Client: The target is a rhodanese-like domain-containing protein from Runella: MKNSLFLLGFIFGLGACSSGQKAQTIDAKTFQNLIDTLPDEVVVDVRTGPELVGGVIPQAIHMDYNGPDFEKQIAKLDKNKPVLVYCATGGRSASAGELLLEKGFKKVYNLDGGLNGWRAAGYSTAIVAQ

The starting binder is a nanobody: DVQLVESGGGLVQAGGSLRLSCAASGFTFSSSPMYWGRQAPGKGREWVSGIAMDGSITAYASSVKGRFTISRDNAKNTLYLQMNNLKPEDTALYYCVKEADYDDGYYPDDDDFFYWGQGTQVTVSS

Here is the predicted structure of the unmutated complex.
Amino acid sequence: MKNSLFLLGFIFGLGACSSGQKAQTIDAKTFQNLIDTLPDEVVVDVRTGPELVGGVIPQAIHMDYNGPDFEKQIAKLDKNKPVLVYCATGGRSASAGELLLEKGFKKVYNLDGGLNGWRAAGYSTAIVAQ
Amino acid sequence: DVQLVESGGGLVQAGGSLRLSCAASGFTFSSSPMYWGRQAPGKGREWVSGIAMDGSITAYASSVKGRFTISRDNAKNTLYLQMNNLKPEDTALYYCVKEADYDDGYYPDDDDFFYWGQGTQVTVSS
């Protein structure tokens, strides 16, 4: 029986992985597990300033994706450290993740469903001053 | 069930002031962060300001910081926006905004995450 077709279907050519990884969209459980286990990750809230008054994921830093300084802010981050990015529903943070990869970041994770999904899954937020 | 009724809009000269109010009902106002949003002619909606449930934390869009002040009166279920030194660029329909409550733990997109009132028009003449 020729069953090696399944194995060949999962073997990707080495040439396909030359430029870097795509941003992964992950659920709240995986996002929390990465926060708990990664040694030097950065959690980035890419929402607008007013949106933060209702709470943020603990340890998050703020970089408004729609703000004029977003690219300057991400340029200060270590591109070799994982970046965990989120917004309200995941749309802005998916776009932010693509930009981060374009700028040479190695590991970028997007929170599926954003802060909405995070709260719906029962994970806590912290209140921060502006 | 959730009702947000804005008032206090009108026509004002540049440099003038207005105070907006939002009467809220159908939810526990004192347990909800509250927001002001606006939509200028020909533009999308934008966030203006937010305030934490107990009033202890406020935040502002950079375009209004230093000119606008958000406040709330939890005893009266009322949200306020004091707008000073108004500019023609502040001309917009202003909305009182509330986050949806999490009952079943899932909302499909951005539009279902927030309740927006009907809005009150602010027009600033040059």

Where do they meet?

Consultant: Numbering sequentially along each chain, without an antibody scheme, the target site includes a largely helical stretch from Thr48 to Gly54, a patch formed by Ala88, Thr89 and Arg92, a helix bearing Asn116 and Arg119, and the tail from Ile127 onward. All structures and binding outcomes here are computed predictions, not experimental measurements. Each design changes the best binder so far, called the reference.

Client: Is binding diminished in the Ile57Tyr + Tyr102Ala design?

Consultant: No, predicted binding is about the same, and the starting binder remains the reference. In CDR2, Ile57 lies against target Ile127, Val128 and Ala129, whereas tyrosine meets target Val53, Val128 and Gln130. In CDR3, alanine gives up Tyr102's hydrogen bond and packing with target Arg119, while binder Pro33 gains contact with target Val53. Either that hydrogen bond matters little or the new contacts offset it.

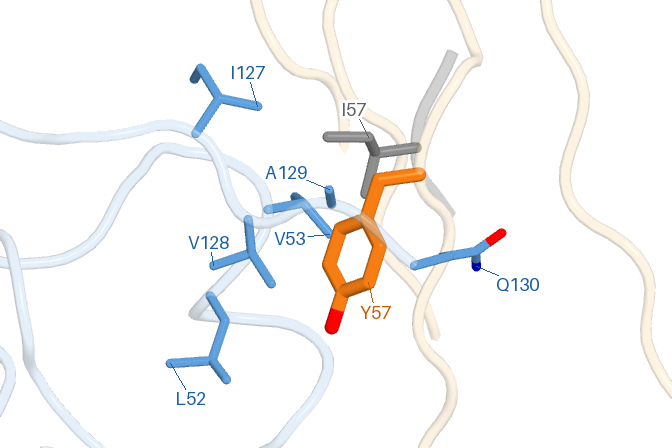
Ile57Tyr near target Val53 and Ile127 to Gln130, with the old side chain gray, the new one orange and target residues blue. Each close-up shows one of several predicted models, with close polar atoms joined by dashes; the discussion ignores those that don't recur across predictions.

Client: Does Pro33Ala + Tyr102Ser + Gly105Ser + Phe114Asp improve binding, or is it a liability?

Consultant: It's a large predicted liability. In the reference, CDR1's Pro33 rests on target Gly54 and Tyr102 on target Arg119, while the other two positions make no lasting contact. The design has no reliable placement, so its new contacts are unknown. Removing three rings may cost both packing and loop shape.

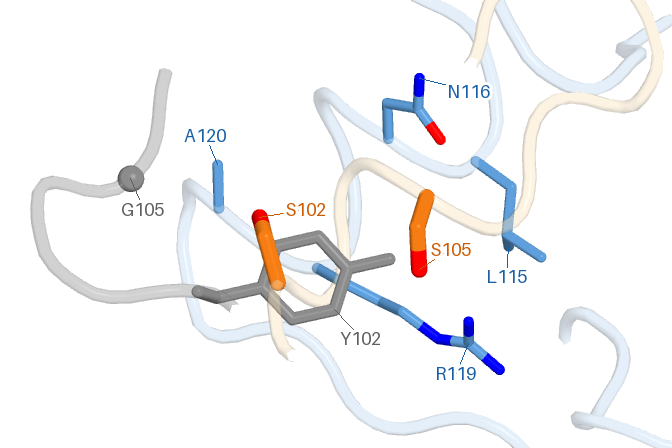
Tyr102Ser + Gly105Ser laid onto the reference pose, near target Asn116 and Arg119.

Client: Tell me whether Gly50Asp + Ile57Met + Asp110Gly + Phe113Arg affects binding.

Consultant: It seems to: modelled binding weakens greatly, with no settled pose. CDR3 loses the Asp110 side chain, at a position hydrogen-bonded to target Thr89, and the Phe113 ring that lies against target Asn116. Binder Gly50 just grazes target Pro50 and Val53, so aspartate there may force a charge against nonpolar groups.

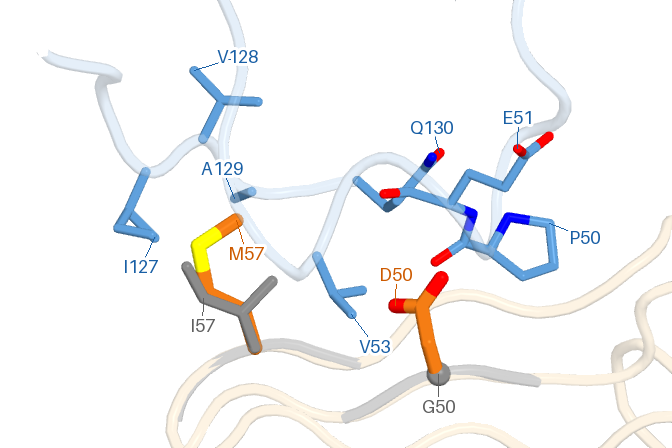
Ile57Met + Gly50Asp laid onto the reference pose, near target Pro50, Val53 and Ile127 to Gln130.

Client: True or false: relative to the reference, Tyr35Ala + Thr58Val + Gly105Glu + Tyr106Gly would favor binding.

Consultant: False; it is predicted to disfavor binding strongly. Binder Tyr35 covers target Pro50 and Val53, while the other changed positions touch the target lightly at most. Alanine cannot span the same surface, which is a plausible cause, though the new pose is uncertain and no change is isolated.

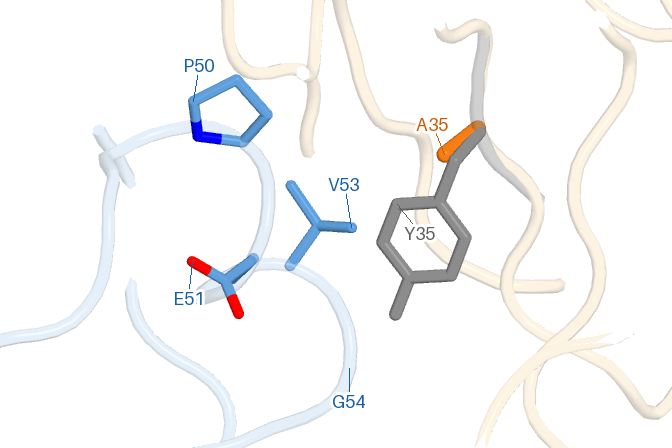
Tyr35Ala overlaid on the reference pose, beside target Pro50 and Val53.

Client: Does Gly50Phe + Asp110Glu retain less affinity than the reference?

Consultant: Yes, it is expected to retain far less, and no clear pose emerges. Phenylalanine may not fit where glycine approaches target Pro50 and Val53. Glutamate keeps Asp110's charge, but its extra length could spoil the hydrogen bond to target Thr89.

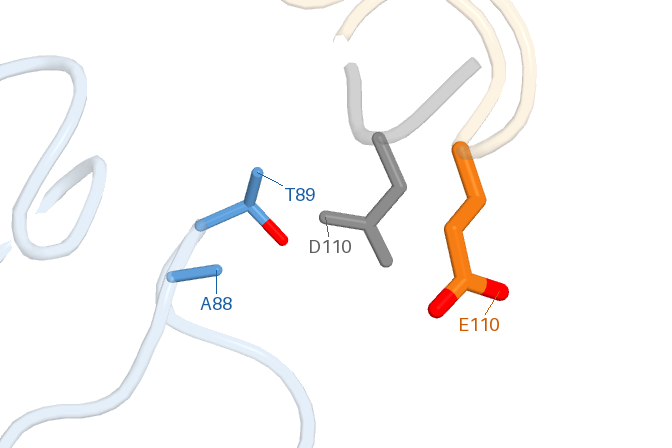
Asp110Glu overlaid on the reference pose, beside target Ala88 and Thr89.

Client: After Tyr35Met + Gly50Val + Tyr106Met + Asp110Gln, does the nanobody bind more or less avidly?

Consultant: Much less avidly, the prediction suggests, without a dependable pose. Opposite target Pro50 and Val53, a flat ring becomes a flexible chain and glycine becomes a branched residue, possibly disrupting the fit. The partner of target Thr89 also loses its charge.

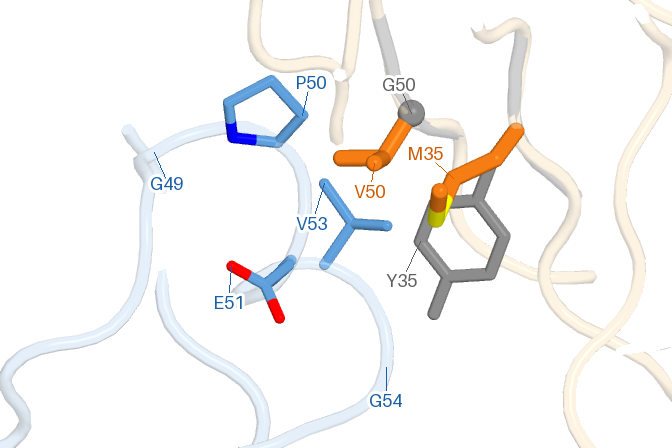
Tyr35Met + Gly50Val laid onto the reference pose, near target Pro50, Glu51 and Val53.

Client: Is binding diminished with Gly50Asp + Ala59Met + Glu99Tyr + Phe113Tyr?

Consultant: Yes, predicted binding is sharply diminished. Binder Glu99 forms a salt bridge with target Arg119, which neutral tyrosine cannot reproduce. Aspartate again replaces Gly50, and larger residues replace those touching target Gln130 and Asn116. The placement is unresolved, and any of these could contribute.

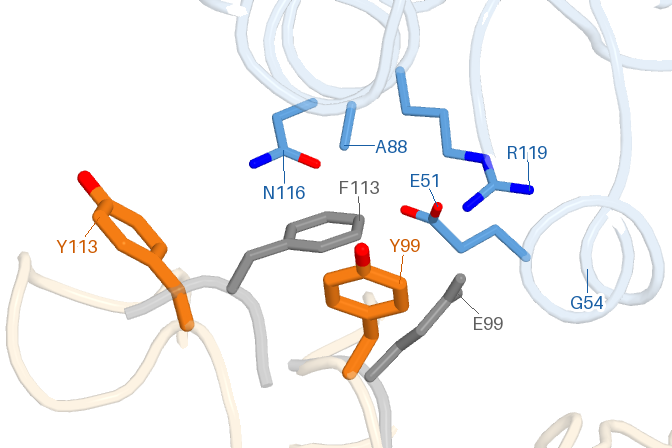
Glu99Tyr + Phe113Tyr laid onto the reference pose, near target Ala88, Asn116 and Arg119.

Client: Does Met53Trp + Ile57Tyr + Gly105Ser + Phe113Tyr improve binding, or is it a liability?

Consultant: It's a liability, by prediction. Binder Met53 and Gly105 have no stable target contact to lose, and Ile57Tyr appears in the earlier neutral design. Two bulky rings might crowd CDR2 near the target's tail, but the pose is doubtful and the contacts don't explain the result.

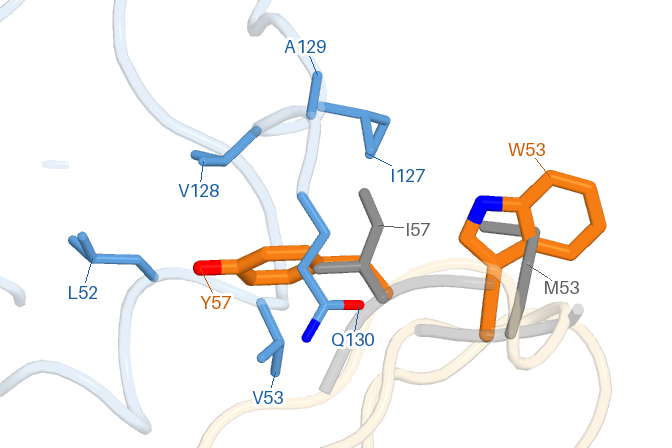
Ile57Tyr + Met53Trp near target Val53 and Ile127 to Gln130.

Client: Tell me whether Ile57Tyr + Glu99Arg + Tyr102Phe + Asp110Ser affects binding.

Consultant: It seems to: computed binding weakens. Target Arg119 would face a positive charge in place of its salt-bridge partner, and binder position 102 loses its hydroxyl. Serine may also serve target Thr89 less well than aspartate. These are inferences from the reference, since the new arrangement is uncertain.

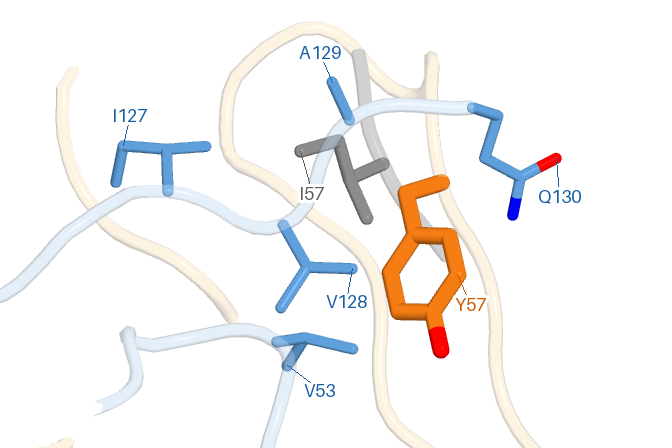
Ile57Tyr beside target Val53 and Ile127 to Gln130.

Client: True or false: Tyr35Glu + Tyr102Asn would favor binding over the reference.

Consultant: False; it is expected to disfavor binding heavily, and it yields no trustworthy pose. Since the neutral design does without Tyr102, suspicion falls on Tyr35Glu, which offers a carboxylate to nonpolar target Pro50 and Val53.

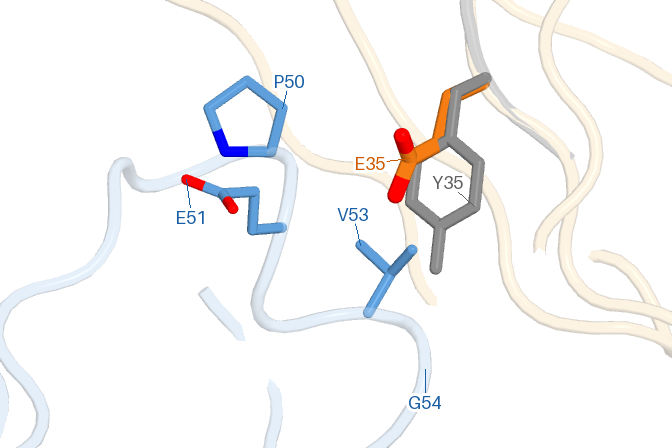
Tyr35Glu overlaid on the reference pose, beside target Pro50, Glu51 and Val53.

Client: Does Gly50Val + Ile57Val + Glu99Pro + Gly105Leu retain less affinity than the reference?

Consultant: Yes, far less predicted affinity, so the starting binder is still the reference. Proline removes the salt bridge to target Arg119 and may distort CDR3. Valine adds bulk near target Pro50 at binder position 50 and shortens position 57's reach toward the target's tail. No firm pose distinguishes these effects.

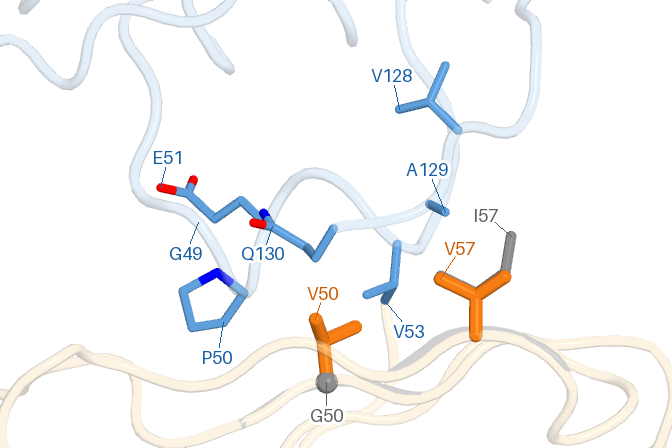
Ile57Val + Gly50Val laid onto the reference pose, near target Pro50, Val53 and Val128.

Client: After Ile57Leu + Tyr102Ala + Tyr107Phe + Phe113Tyr, does it bind more or less avidly?

Consultant: Much more avidly in the prediction, and all four changes carry forward as the new reference. Binder Tyr113 keeps the contact with target Asn116 and extends to target Ala88 and Thr89. Position 107, previously without a stable contact, makes a backbone hydrogen bond to target Asn116, suggesting that the loop sits differently. Leu57 meets target Val53 and Ala129 instead of the tail alone, and Ala102 touches target Arg119 without the old hydrogen bond.

Elsewhere, binder Tyr106 gains contact with target Gly113 and binder Phe114 with target Ala88, while Asp110 loses its packing against target Thr89. A better seated CDR3 may explain the gain, but no single change can take credit.

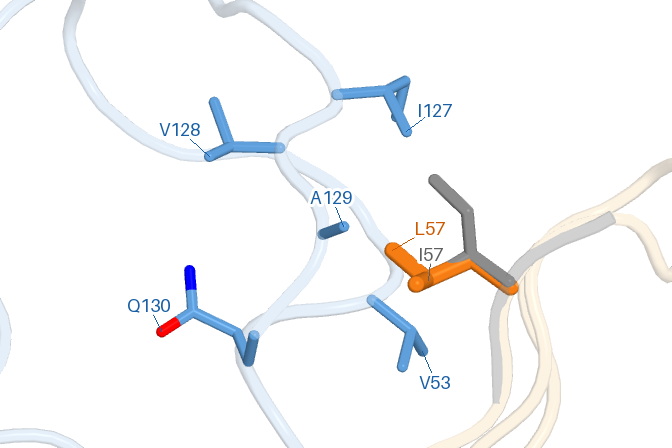
Ile57Leu near target Val53, Ile127 and Ala129.

Client: Is binding diminished in the Met53Tyr + Phe114Tyr design?

Consultant: No; predicted binding is greatly enhanced, and both changes join the reference. Binder Tyr53 lies against target Ile127, where methionine has no lasting contact. Tyr114 keeps phenylalanine's contact with target Ala88 and adds packing and a hydrogen bond with target Glu51, whose carboxylate suits a hydroxyl donor. Binder Gly105 also gains a backbone hydrogen bond to target Asn116. Either tyrosine, or both, could be responsible.

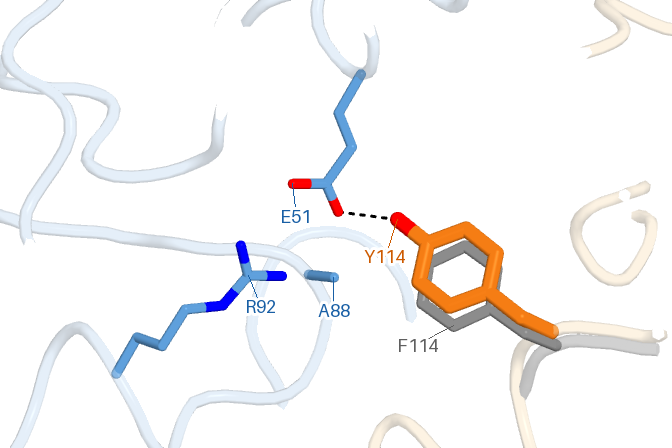
Phe114Tyr near target Glu51, Ala88 and Arg92.

Client: Does Tyr35Asp + Tyr53Asp improve binding, or is it a liability?

Consultant: It's a severe predicted liability, with no convincing pose. Binder Tyr35 now covers target Pro50, Glu51 and Val53, and Tyr53 covers target Ile127. Short, charged aspartates probably cannot replace that packing, and the one at position 35 may repel target Glu51.

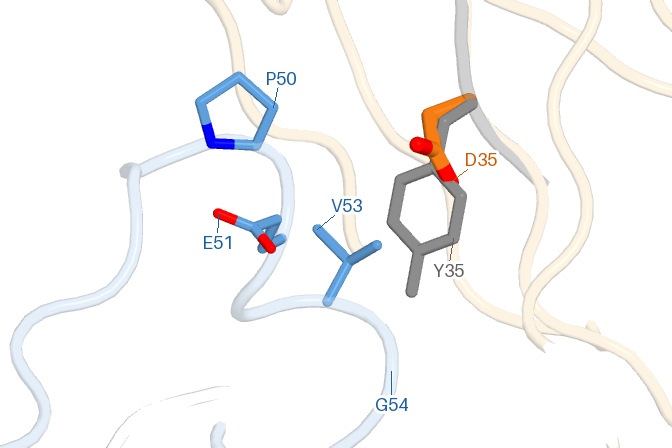
Tyr35Asp overlaid on the reference pose, beside target Pro50, Glu51 and Val53.

Client: Tell me whether Leu57Pro + Tyr106Trp + Phe107Ile + Tyr114Gln affects binding.

Consultant: It seems to: modelled binding weakens drastically. In the reference, Leu57 bridges target Val53, Ile127 and Ala129, Phe107 lies against target Asn116, and Tyr114 engages target Glu51 and Ala88; Tyr106 only brushes the surface. Proline may bend CDR2, and losing the rings at 107 and 114 may loosen CDR3, though the new contacts cannot be read reliably.

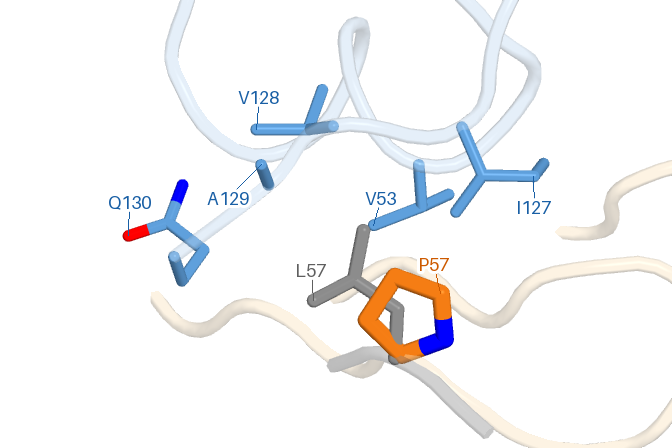
Leu57Pro near target Val53, Ile127 and Ala129.

Client: True or false: relative to the reference, Tyr35Lys + Gly50Ser + Ala59Val + Tyr113Ile would favor binding.

Consultant: False; predicted binding is far poorer and the placement unclear. Isoleucine cannot supply the hydrogen bond that binder Tyr113 now makes with target Arg119, and probably covers less of target Ala88, Thr89 and Asn116. Lysine removes the ring over target Pro50 and Val53, while binder positions 50 and 59 both grow beside that patch.

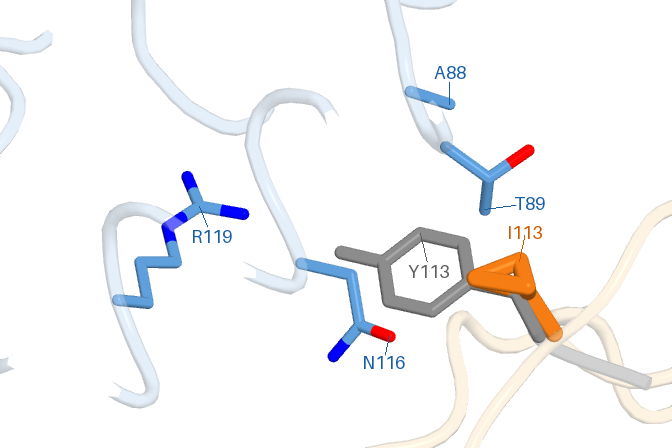
Tyr113Ile overlaid on the reference pose, near target Ala88, Thr89, Asn116 and Arg119.

Client: Which design is best overall?

Consultant: The one carrying Met53Tyr + Ile57Leu + Tyr102Ala + Tyr107Phe + Phe113Tyr + Phe114Tyr, with a confidently modelled interface and far better predicted binding than the start. Its sequence is: DVQLVESGGGLVQAGGSLRLSCAASGFTFSSSPMYWGRQAPGKGREWVSGIAYDGSLTAYASSVKGRFTISRDNAKNTLYLQMNNLKPEDTALYYCVKEADADDGYFPDDDDYYYWGQGTQVTVSS

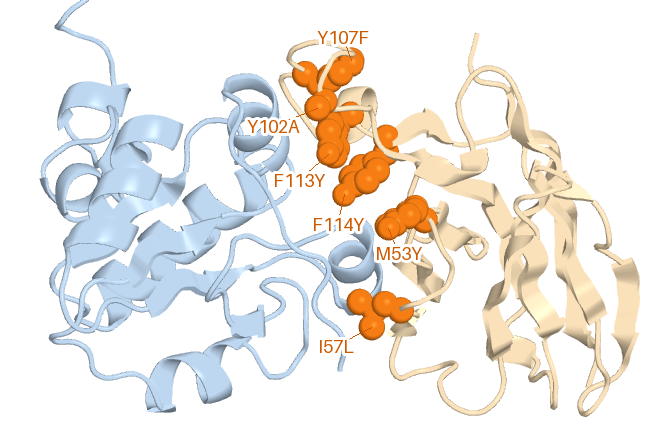
The whole final complex, with the target pale blue, the binder pale orange and side chains that differ from the start as orange spheres.

Client: What does this target want from a binder?

Consultant: The predictions favor aromatic cover around target Pro50, from binder Tyr35 and framework Trp47, with Pro33 against target Gly54. Toward target Ile127 they favor nonpolar packing, supplied by Ala52, the Tyr53 ring and Leu57.

In CDR3 they favor tyrosines that both pack and hydrogen-bond: Tyr113 reaching target Arg119, and Tyr114 reaching target Glu51. Acidic residues complement the target's arginines, Glu99 pairing with target Arg119 and Asp110 with target Arg92 while also bonding to target Thr89. Binder Gly105 and Phe107 hold target Asn116 through backbone hydrogen bonds, and position 102 can be small.

The predictions argue against replacing binder Tyr35, enlarging Gly50, altering Glu99 or Asp110, putting proline at 57, or removing the rings at 53, 107, 113 and 114. Each of those changes comes with others, so its individual cost remains an inference.